# A nanobody interface with a Flavobacterium PH domain-containing protein

Target, a PH domain-containing protein from Flavobacterium: MKKSTYLYSFIMEYDDGSYISQVEATNEREAMISWLENLDITTIDNFSLNDKIRLIEENFIEENPILISGCKNIWCFGLRIKKNKALALVNMIKTLK

Starting nanobody: QVQLQESGGGLVQPGGSLRLSCAASGSISSIRVVGWYRQDPGKGRELVALIFRGGNLDYAGSVKGRFTISRDNAKNTVYLEMSSLKPEDTAVYYCNALDYYYGERPENFWGQGTQVTVSS

## The site

The target offers a largely helical surface, where hydrophobic Ile33, Leu49, Ile53, Ile56 and Ile61 lie among acidic residues, including Glu30, Glu37, Asp40, Glu57 and Glu62, and basic Arg29 and Lys52. The nanobody meets it with all three CDR loops and framework Leu47. Numbering is sequential along each chain, without an antibody numbering scheme.

All structures and effects on binding are computed, reflecting how a structure prediction model judges the interface, and none is measured. Each step mutates the nanobody in the best design so far and is compared with that design.

## CDR3 and CDR1 at the target's isoleucines

Step 1, p.Leu98Tyr/p.Tyr100Asp/p.Asn108Arg in CDR3, is expected to give a much weaker binder. Arg108 gains a salt bridge to target Glu57, but position 98 leaves target Ile53, and position 100 loses its hydrogen bond to target Glu37 and most of its packing. Aspartate plausibly suits this acidic, partly hydrophobic spot poorly, though the mutations cannot be separated.

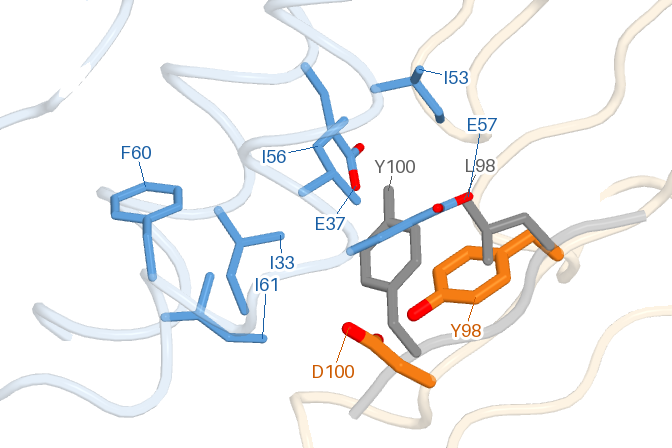
Close-up of p.Leu98Tyr/p.Tyr100Asp near target Glu37, Ile53 and Glu57, with old side chains gray, new ones orange and target residues blue. These views use one predicted model apiece and draw its polar contacts as dashes; the text goes by what most predictions agree on, which may be fewer bonds.

With p.Val33Ile in CDR1, step 2, the modelled interaction gets much weaker. Valine only grazes target Ile53, yet adding one carbon leaves the complex without a reliable placement. Space here may be tight.

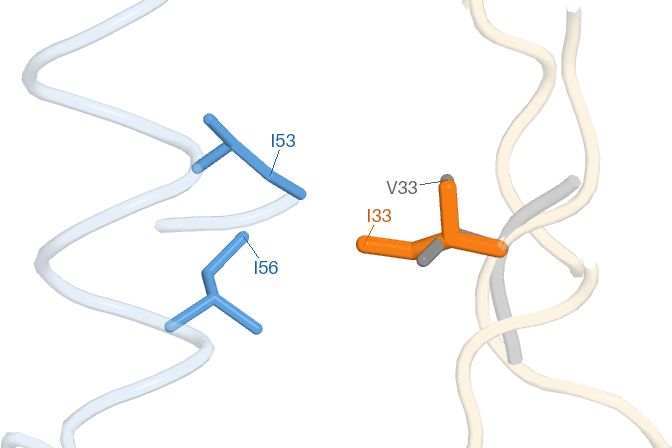
Close-up of p.Val33Ile beside target Ile53 and Ile56.

## CDR2 and the later part of CDR3

Step 3, p.Arg53Ser in CDR2, is expected to give a stronger binder and is carried forward. Neither side chain touches the target consistently, so the contacts do not explain the gain.

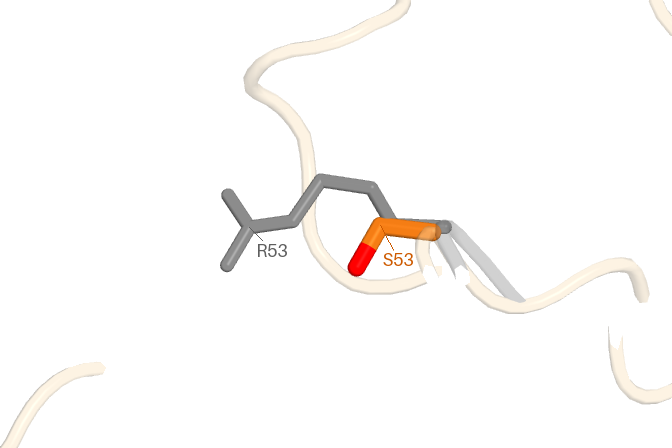
Close-up of p.Arg53Ser, with no target residue near enough to draw.

The modelled interaction weakens in step 4, p.Asn108Gln. The longer amide forms a hydrogen bond to target Glu57, which asparagine only brushes, but nanobody Tyr102 loses contact with target Glu62. Reaching the new partner may disturb the rest of CDR3.

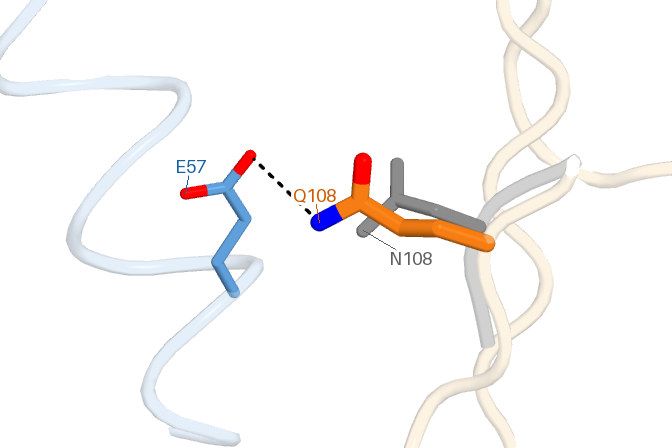
Close-up of p.Asn108Gln and target Glu57.

Step 5 introduces p.Asn56Arg/p.Tyr101Gly/p.Arg105Pro, and the modelled interaction gets stronger, so all three are kept. In CDR2, Arg56 gives up asparagine's hydrogen bond to the target Glu37 backbone, stays against target Asn38 and forms a salt bridge with target Asp40, despite the like charge of nearby target Lys52. CDR3 positions 101 and 105 have little contact before or after. The salt bridge is a plausible contributor, but glycine and proline could also reshape CDR3.

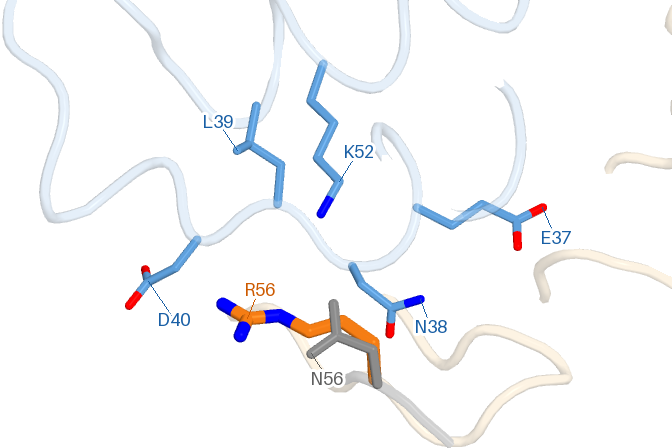
Close-up of p.Asn56Arg among target Glu37, Asn38, Asp40 and Lys52.

The design from step 6, p.Pro106Lys, is expected to be a stronger binder and becomes the best design so far. Proline rests against target Glu57 and Asn59, whereas lysine keeps the Glu57 contact and hydrogen-bonds to the target Glu58 backbone. Nanobody Tyr100 gains target Ile61 while nanobody Leu98 leaves target Ile53. A long, positive side chain probably suits this acidic edge.

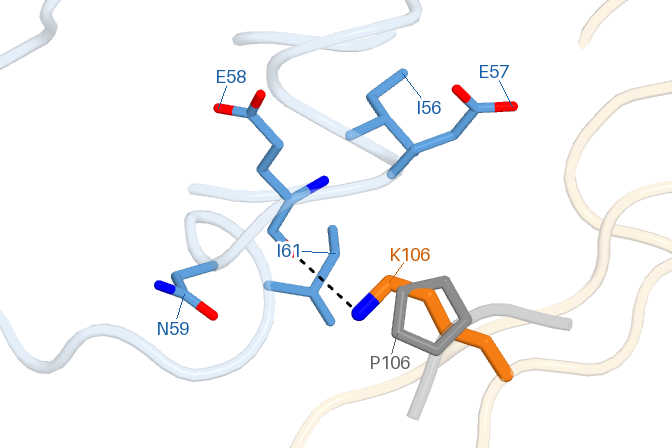
Close-up of p.Pro106Lys beside target Glu57, Glu58 and Asn59.

## Side-chain size across the three loops

In step 7, p.Val33Phe makes the modelled interaction much weaker. The ring lies against target Ile53, which valine hardly reaches, so added contact does not explain the result. As with isoleucine, extra bulk may be hard to accommodate.

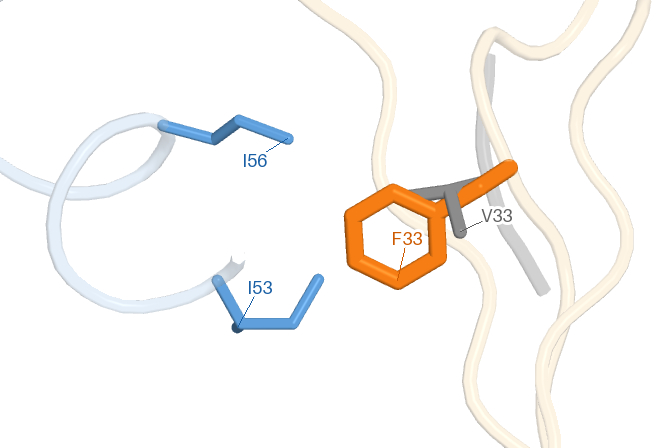
Close-up of p.Val33Phe near target Ile53 and Ile56.

A weaker binder is expected from step 8, p.Lys106Gly. Glycine loses the hydrogen bond to target Glu58 and scarcely reaches Glu57. Nanobody Leu98 regains target Ile53, but Tyr100 leaves target Ile61, and Tyr102 and Gly103 leave target Glu62. This suggests that lysine helps seat the whole loop.

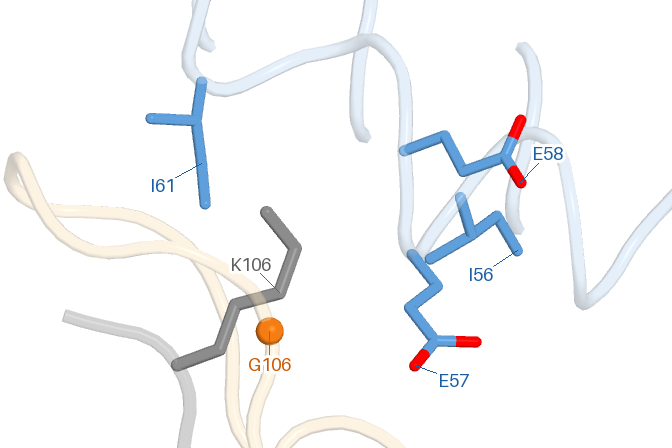
Close-up of p.Lys106Gly beside target Glu57 and Glu58.

Step 9, p.Arg56Tyr, weakens the modelled interaction. Tyrosine keeps the contact with target Asn38 but cannot form the salt bridge to target Asp40. That pairing apparently outweighs any repulsion from target Lys52.

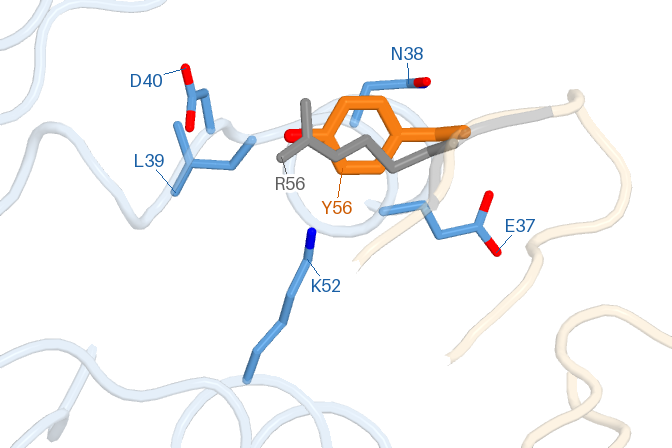
Close-up of p.Arg56Tyr near target Asn38, Asp40 and Lys52.

## The aromatic residues of CDR3 and the Glu37 region

With p.Tyr100Ile, step 10 is expected to give a much weaker binder. Isoleucine touches target Ile56 and Asn59 but loses tyrosine's hydrogen bond to Glu37 and its contact with Ile61. CDR3 also loses its links to target Glu58 and Glu62, so hydrophobicity alone seems insufficient.

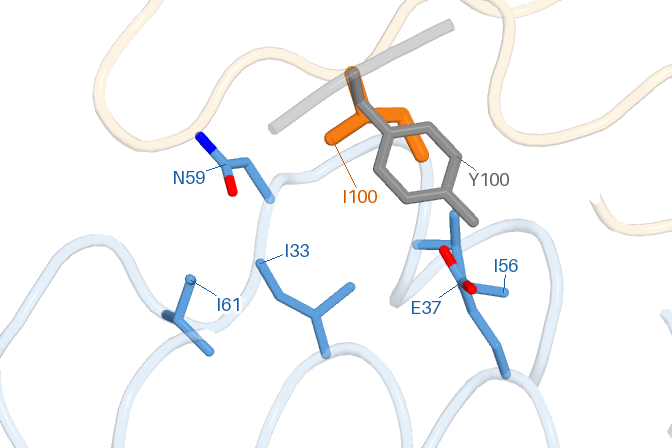
Close-up of p.Tyr100Ile among target Glu37, Ile56, Asn59 and Ile61.

The modelled interaction gets weaker in step 11, p.Tyr102His. Tyrosine lies against target Arg29, Glu62 and Asn64 and hydrogen-bonds to Asn64, while histidine finds no lasting partner. The backbone hydrogen bond from nanobody Gly103 to target Glu62 also goes. The smaller ring may be unable to span this patch.

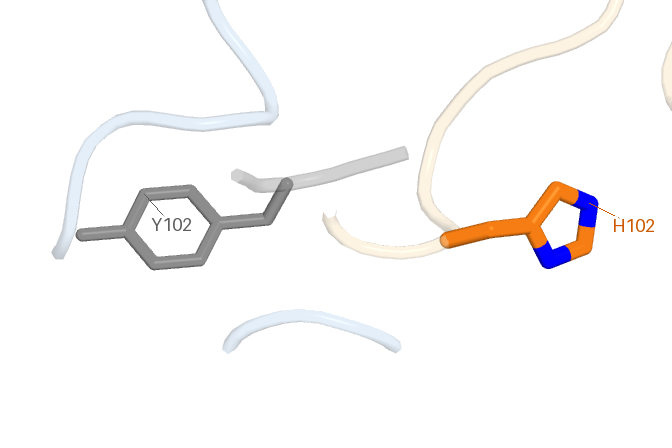
Close-up of p.Tyr102His, with the old binder laid onto the new pose and no target residue near enough to draw.

Step 12, p.Arg32Pro in CDR1, is expected to give a much weaker binder. Arginine forms salt bridges with target Glu30 and Glu37, whereas proline merely skims Glu37. Lost charge pairing is the likely cause, although proline may also strain the loop.

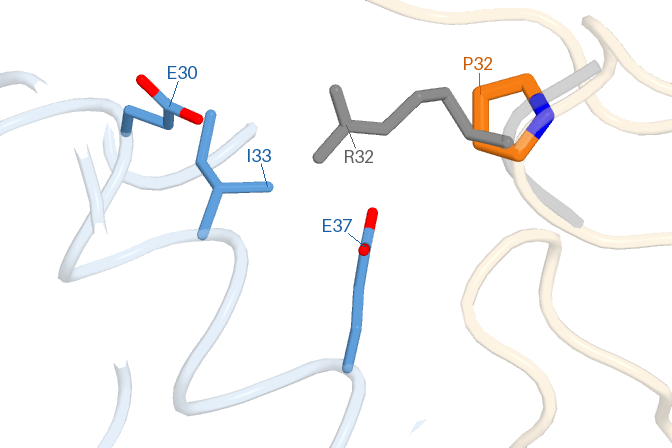
Close-up of p.Arg32Pro near target Glu30 and Glu37.

In step 13, p.Arg32Tyr/p.Tyr100Phe/p.Gly103Asn, the modelled interaction gets much weaker, and no dependable binding geometry emerges. The mutations remove the charge that pairs with target Glu30 and Glu37, the hydroxyl available to Glu37, and the glycine whose backbone binds target Glu62. Their individual effects are unresolved.

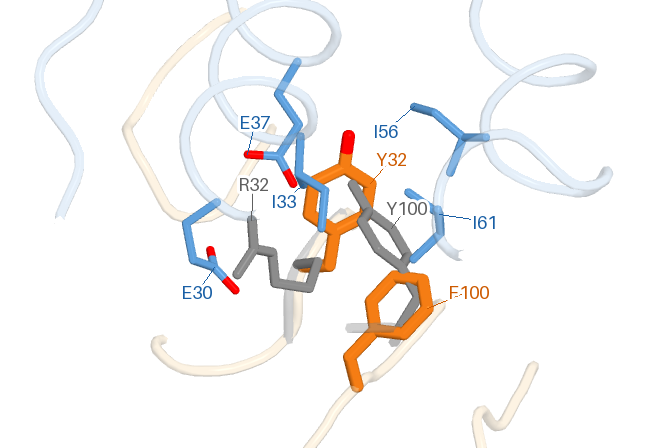
Close-up of p.Arg32Tyr/p.Tyr100Phe, laid onto the earlier design's pose, near target Glu30, Glu37 and Ile56.

Step 14, p.Tyr102Asp, is expected to yield a weaker binder. Aspartate forms a salt bridge with target Arg29 but gives up target Glu62 and Asn64, and nanobody Gly103 again loses its hydrogen bond. A charge pair seems a poor substitute for tyrosine's broad coverage.

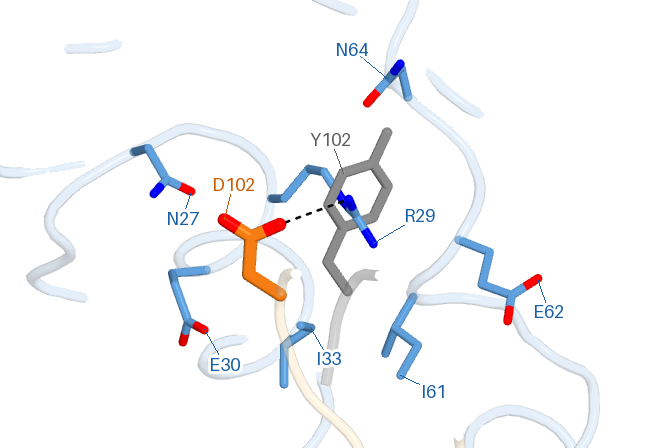
Close-up of p.Tyr102Asp among target Arg29, Glu62 and Asn64.

For step 15, p.Tyr100Arg, the modelled interaction is much weaker. Arginine could in principle pair with target Glu37, yet it holds no consistent contact. The nanobody shifts, with Tyr102 moving onto target Ile33 and Ile61. Charge apparently cannot replace the ring's fit.

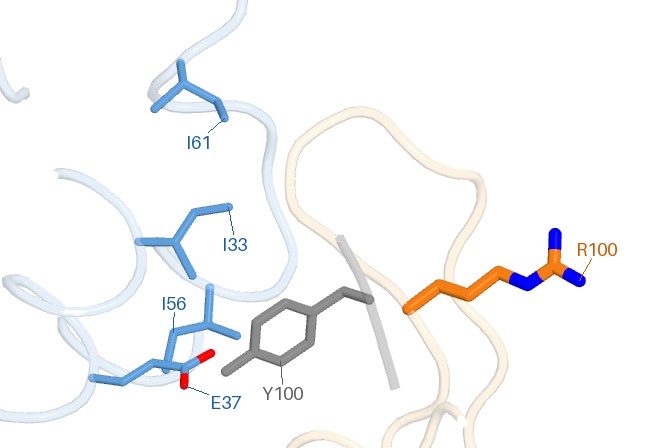
Close-up of p.Tyr100Arg near target Glu37, Ile56 and Ile61.

## CDR2 and CDR3 across the site

A much weaker binder is expected from step 16, p.Leu50Tyr/p.Tyr100Arg/p.Lys106Phe, and its placement is uncertain. The mutations enlarge the leucine that meets target Leu49 and Ile53 and remove the lysine that binds target Glu58. Because p.Tyr100Arg is damaging alone, little can be concluded about the other two.

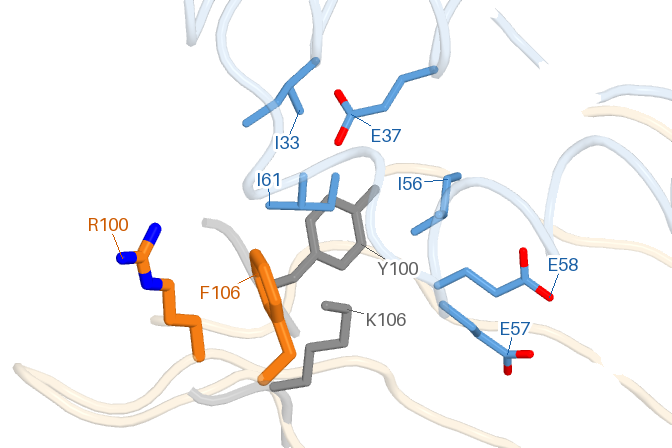
Close-up of p.Tyr100Arg/p.Lys106Phe, laid onto the earlier design's pose, near target Glu37, Glu57 and Glu58.

Step 17, p.Asp58Asn in CDR2, makes the modelled interaction much weaker. Contact with target Leu49 survives, but the salt bridge to target Lys52 becomes a hydrogen bond. Nanobody Arg56 also moves away from Lys52, trading its salt bridge with target Asp40 for a hydrogen bond to the Asn38 backbone. Aspartate may offset the lysine's charge and so let arginine sit nearby.

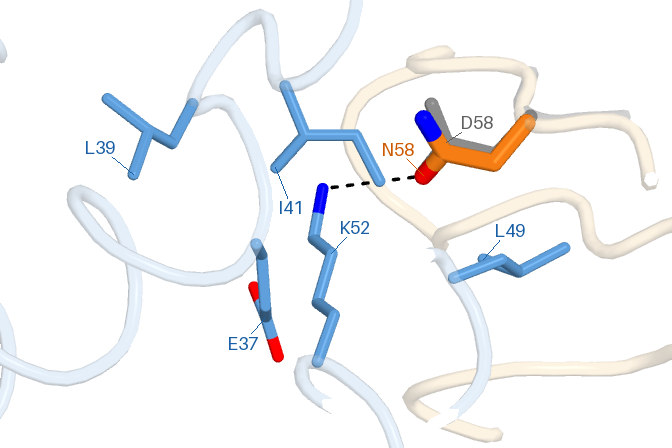
Close-up of p.Asp58Asn beside target Leu49 and Lys52.

The design from step 18, p.Tyr100Val, is expected to be a much weaker binder. Valine retains target Ile56 but loses Glu37 and Ile61. Nanobody Tyr102 leaves target Arg29 and Glu62 for Ile33, Asn59 and Ile61, as though moving into the vacated space.

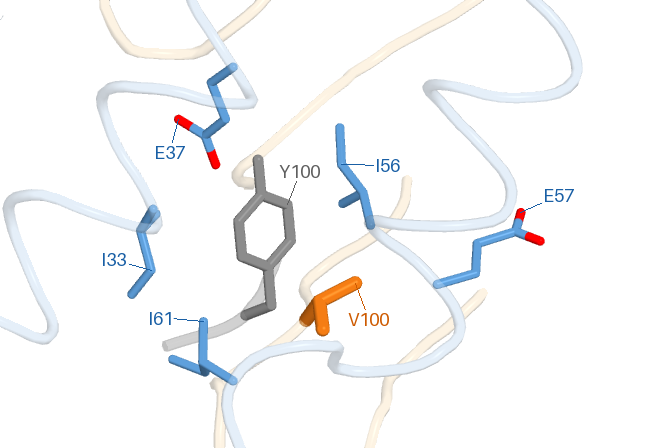
Close-up of p.Tyr100Val among target Glu37, Ile56 and Ile61.

In step 19, p.Arg56Phe/p.Tyr100Gly/p.Asn108Thr, the modelled interaction gets much weaker and the complex cannot be placed with confidence. Losing the charge facing target Asp40 and the ring facing target Glu37 fits the earlier single mutations, but no effect is isolated here.

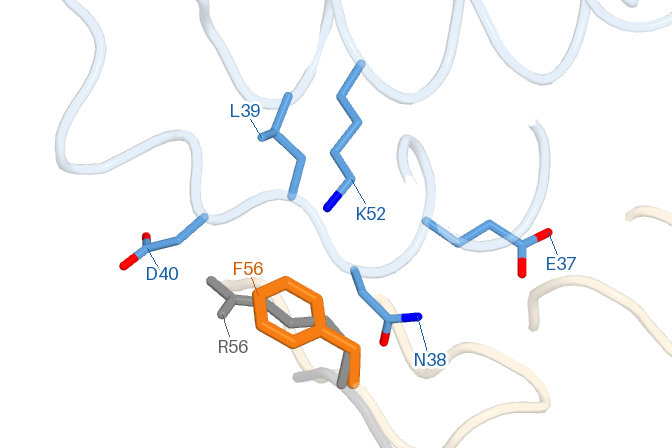
Close-up of p.Arg56Phe near target Asn38, Asp40 and Lys52.

## The resulting interface

The best design overall comes from step 6 and carries p.Arg53Ser/p.Asn56Arg/p.Tyr101Gly/p.Arg105Pro/p.Pro106Lys. It is expected to be a much stronger binder than the starting nanobody, and its interface is predicted with confidence.

Final nanobody: QVQLQESGGGLVQPGGSLRLSCAASGSISSIRVVGWYRQDPGKGRELVALIFSGGRLDYAGSVKGRFTISRDNAKNTVYLEMSSLKPEDTAVYYCNALDYGYGEPKENFWGQGTQVTVSS

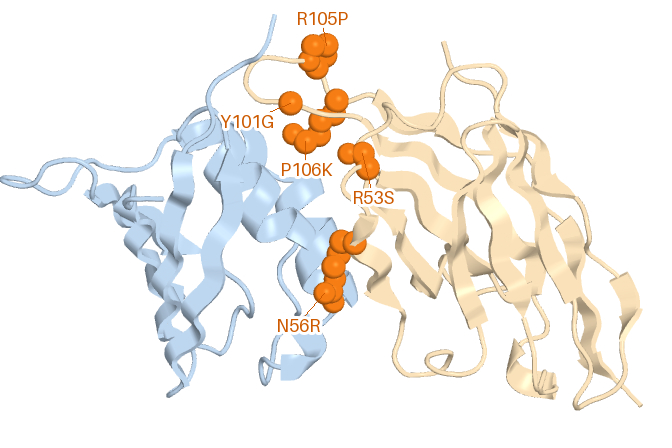
The whole final complex, with the target pale blue, the nanobody pale orange and side chains that differ from the start as orange spheres.

## What this target wants from a binder

The predictions favor tyrosine at nanobody position 100, hydrogen-bonding to target Glu37 while covering Ile56 and Ile61. They also favor tyrosine at 102, spanning target Arg29, Glu62 and Asn64, with the neighboring Gly103 backbone bound to Glu62.

Around these rings, the predictions favor complementary charges: Arg32 for target Glu30 and Glu37, Arg56 for target Asp40, Asp58 for target Lys52, and Lys106 beside target Glu57 and Glu58. Nanobody Leu47, Leu50 and Phe52 cover the hydrophobic face at target Leu49, Ile53 and Ile56, though none is tested alone. Serine is preferred to arginine at nanobody position 53 for reasons the contacts do not reveal.

The predictions argue against enlarging nanobody Val33, replacing either tyrosine with a smaller or charged residue, and neutralizing the paired charges. They also disfavor gaining a local hydrogen bond or salt bridge at the cost of CDR3's wider fit.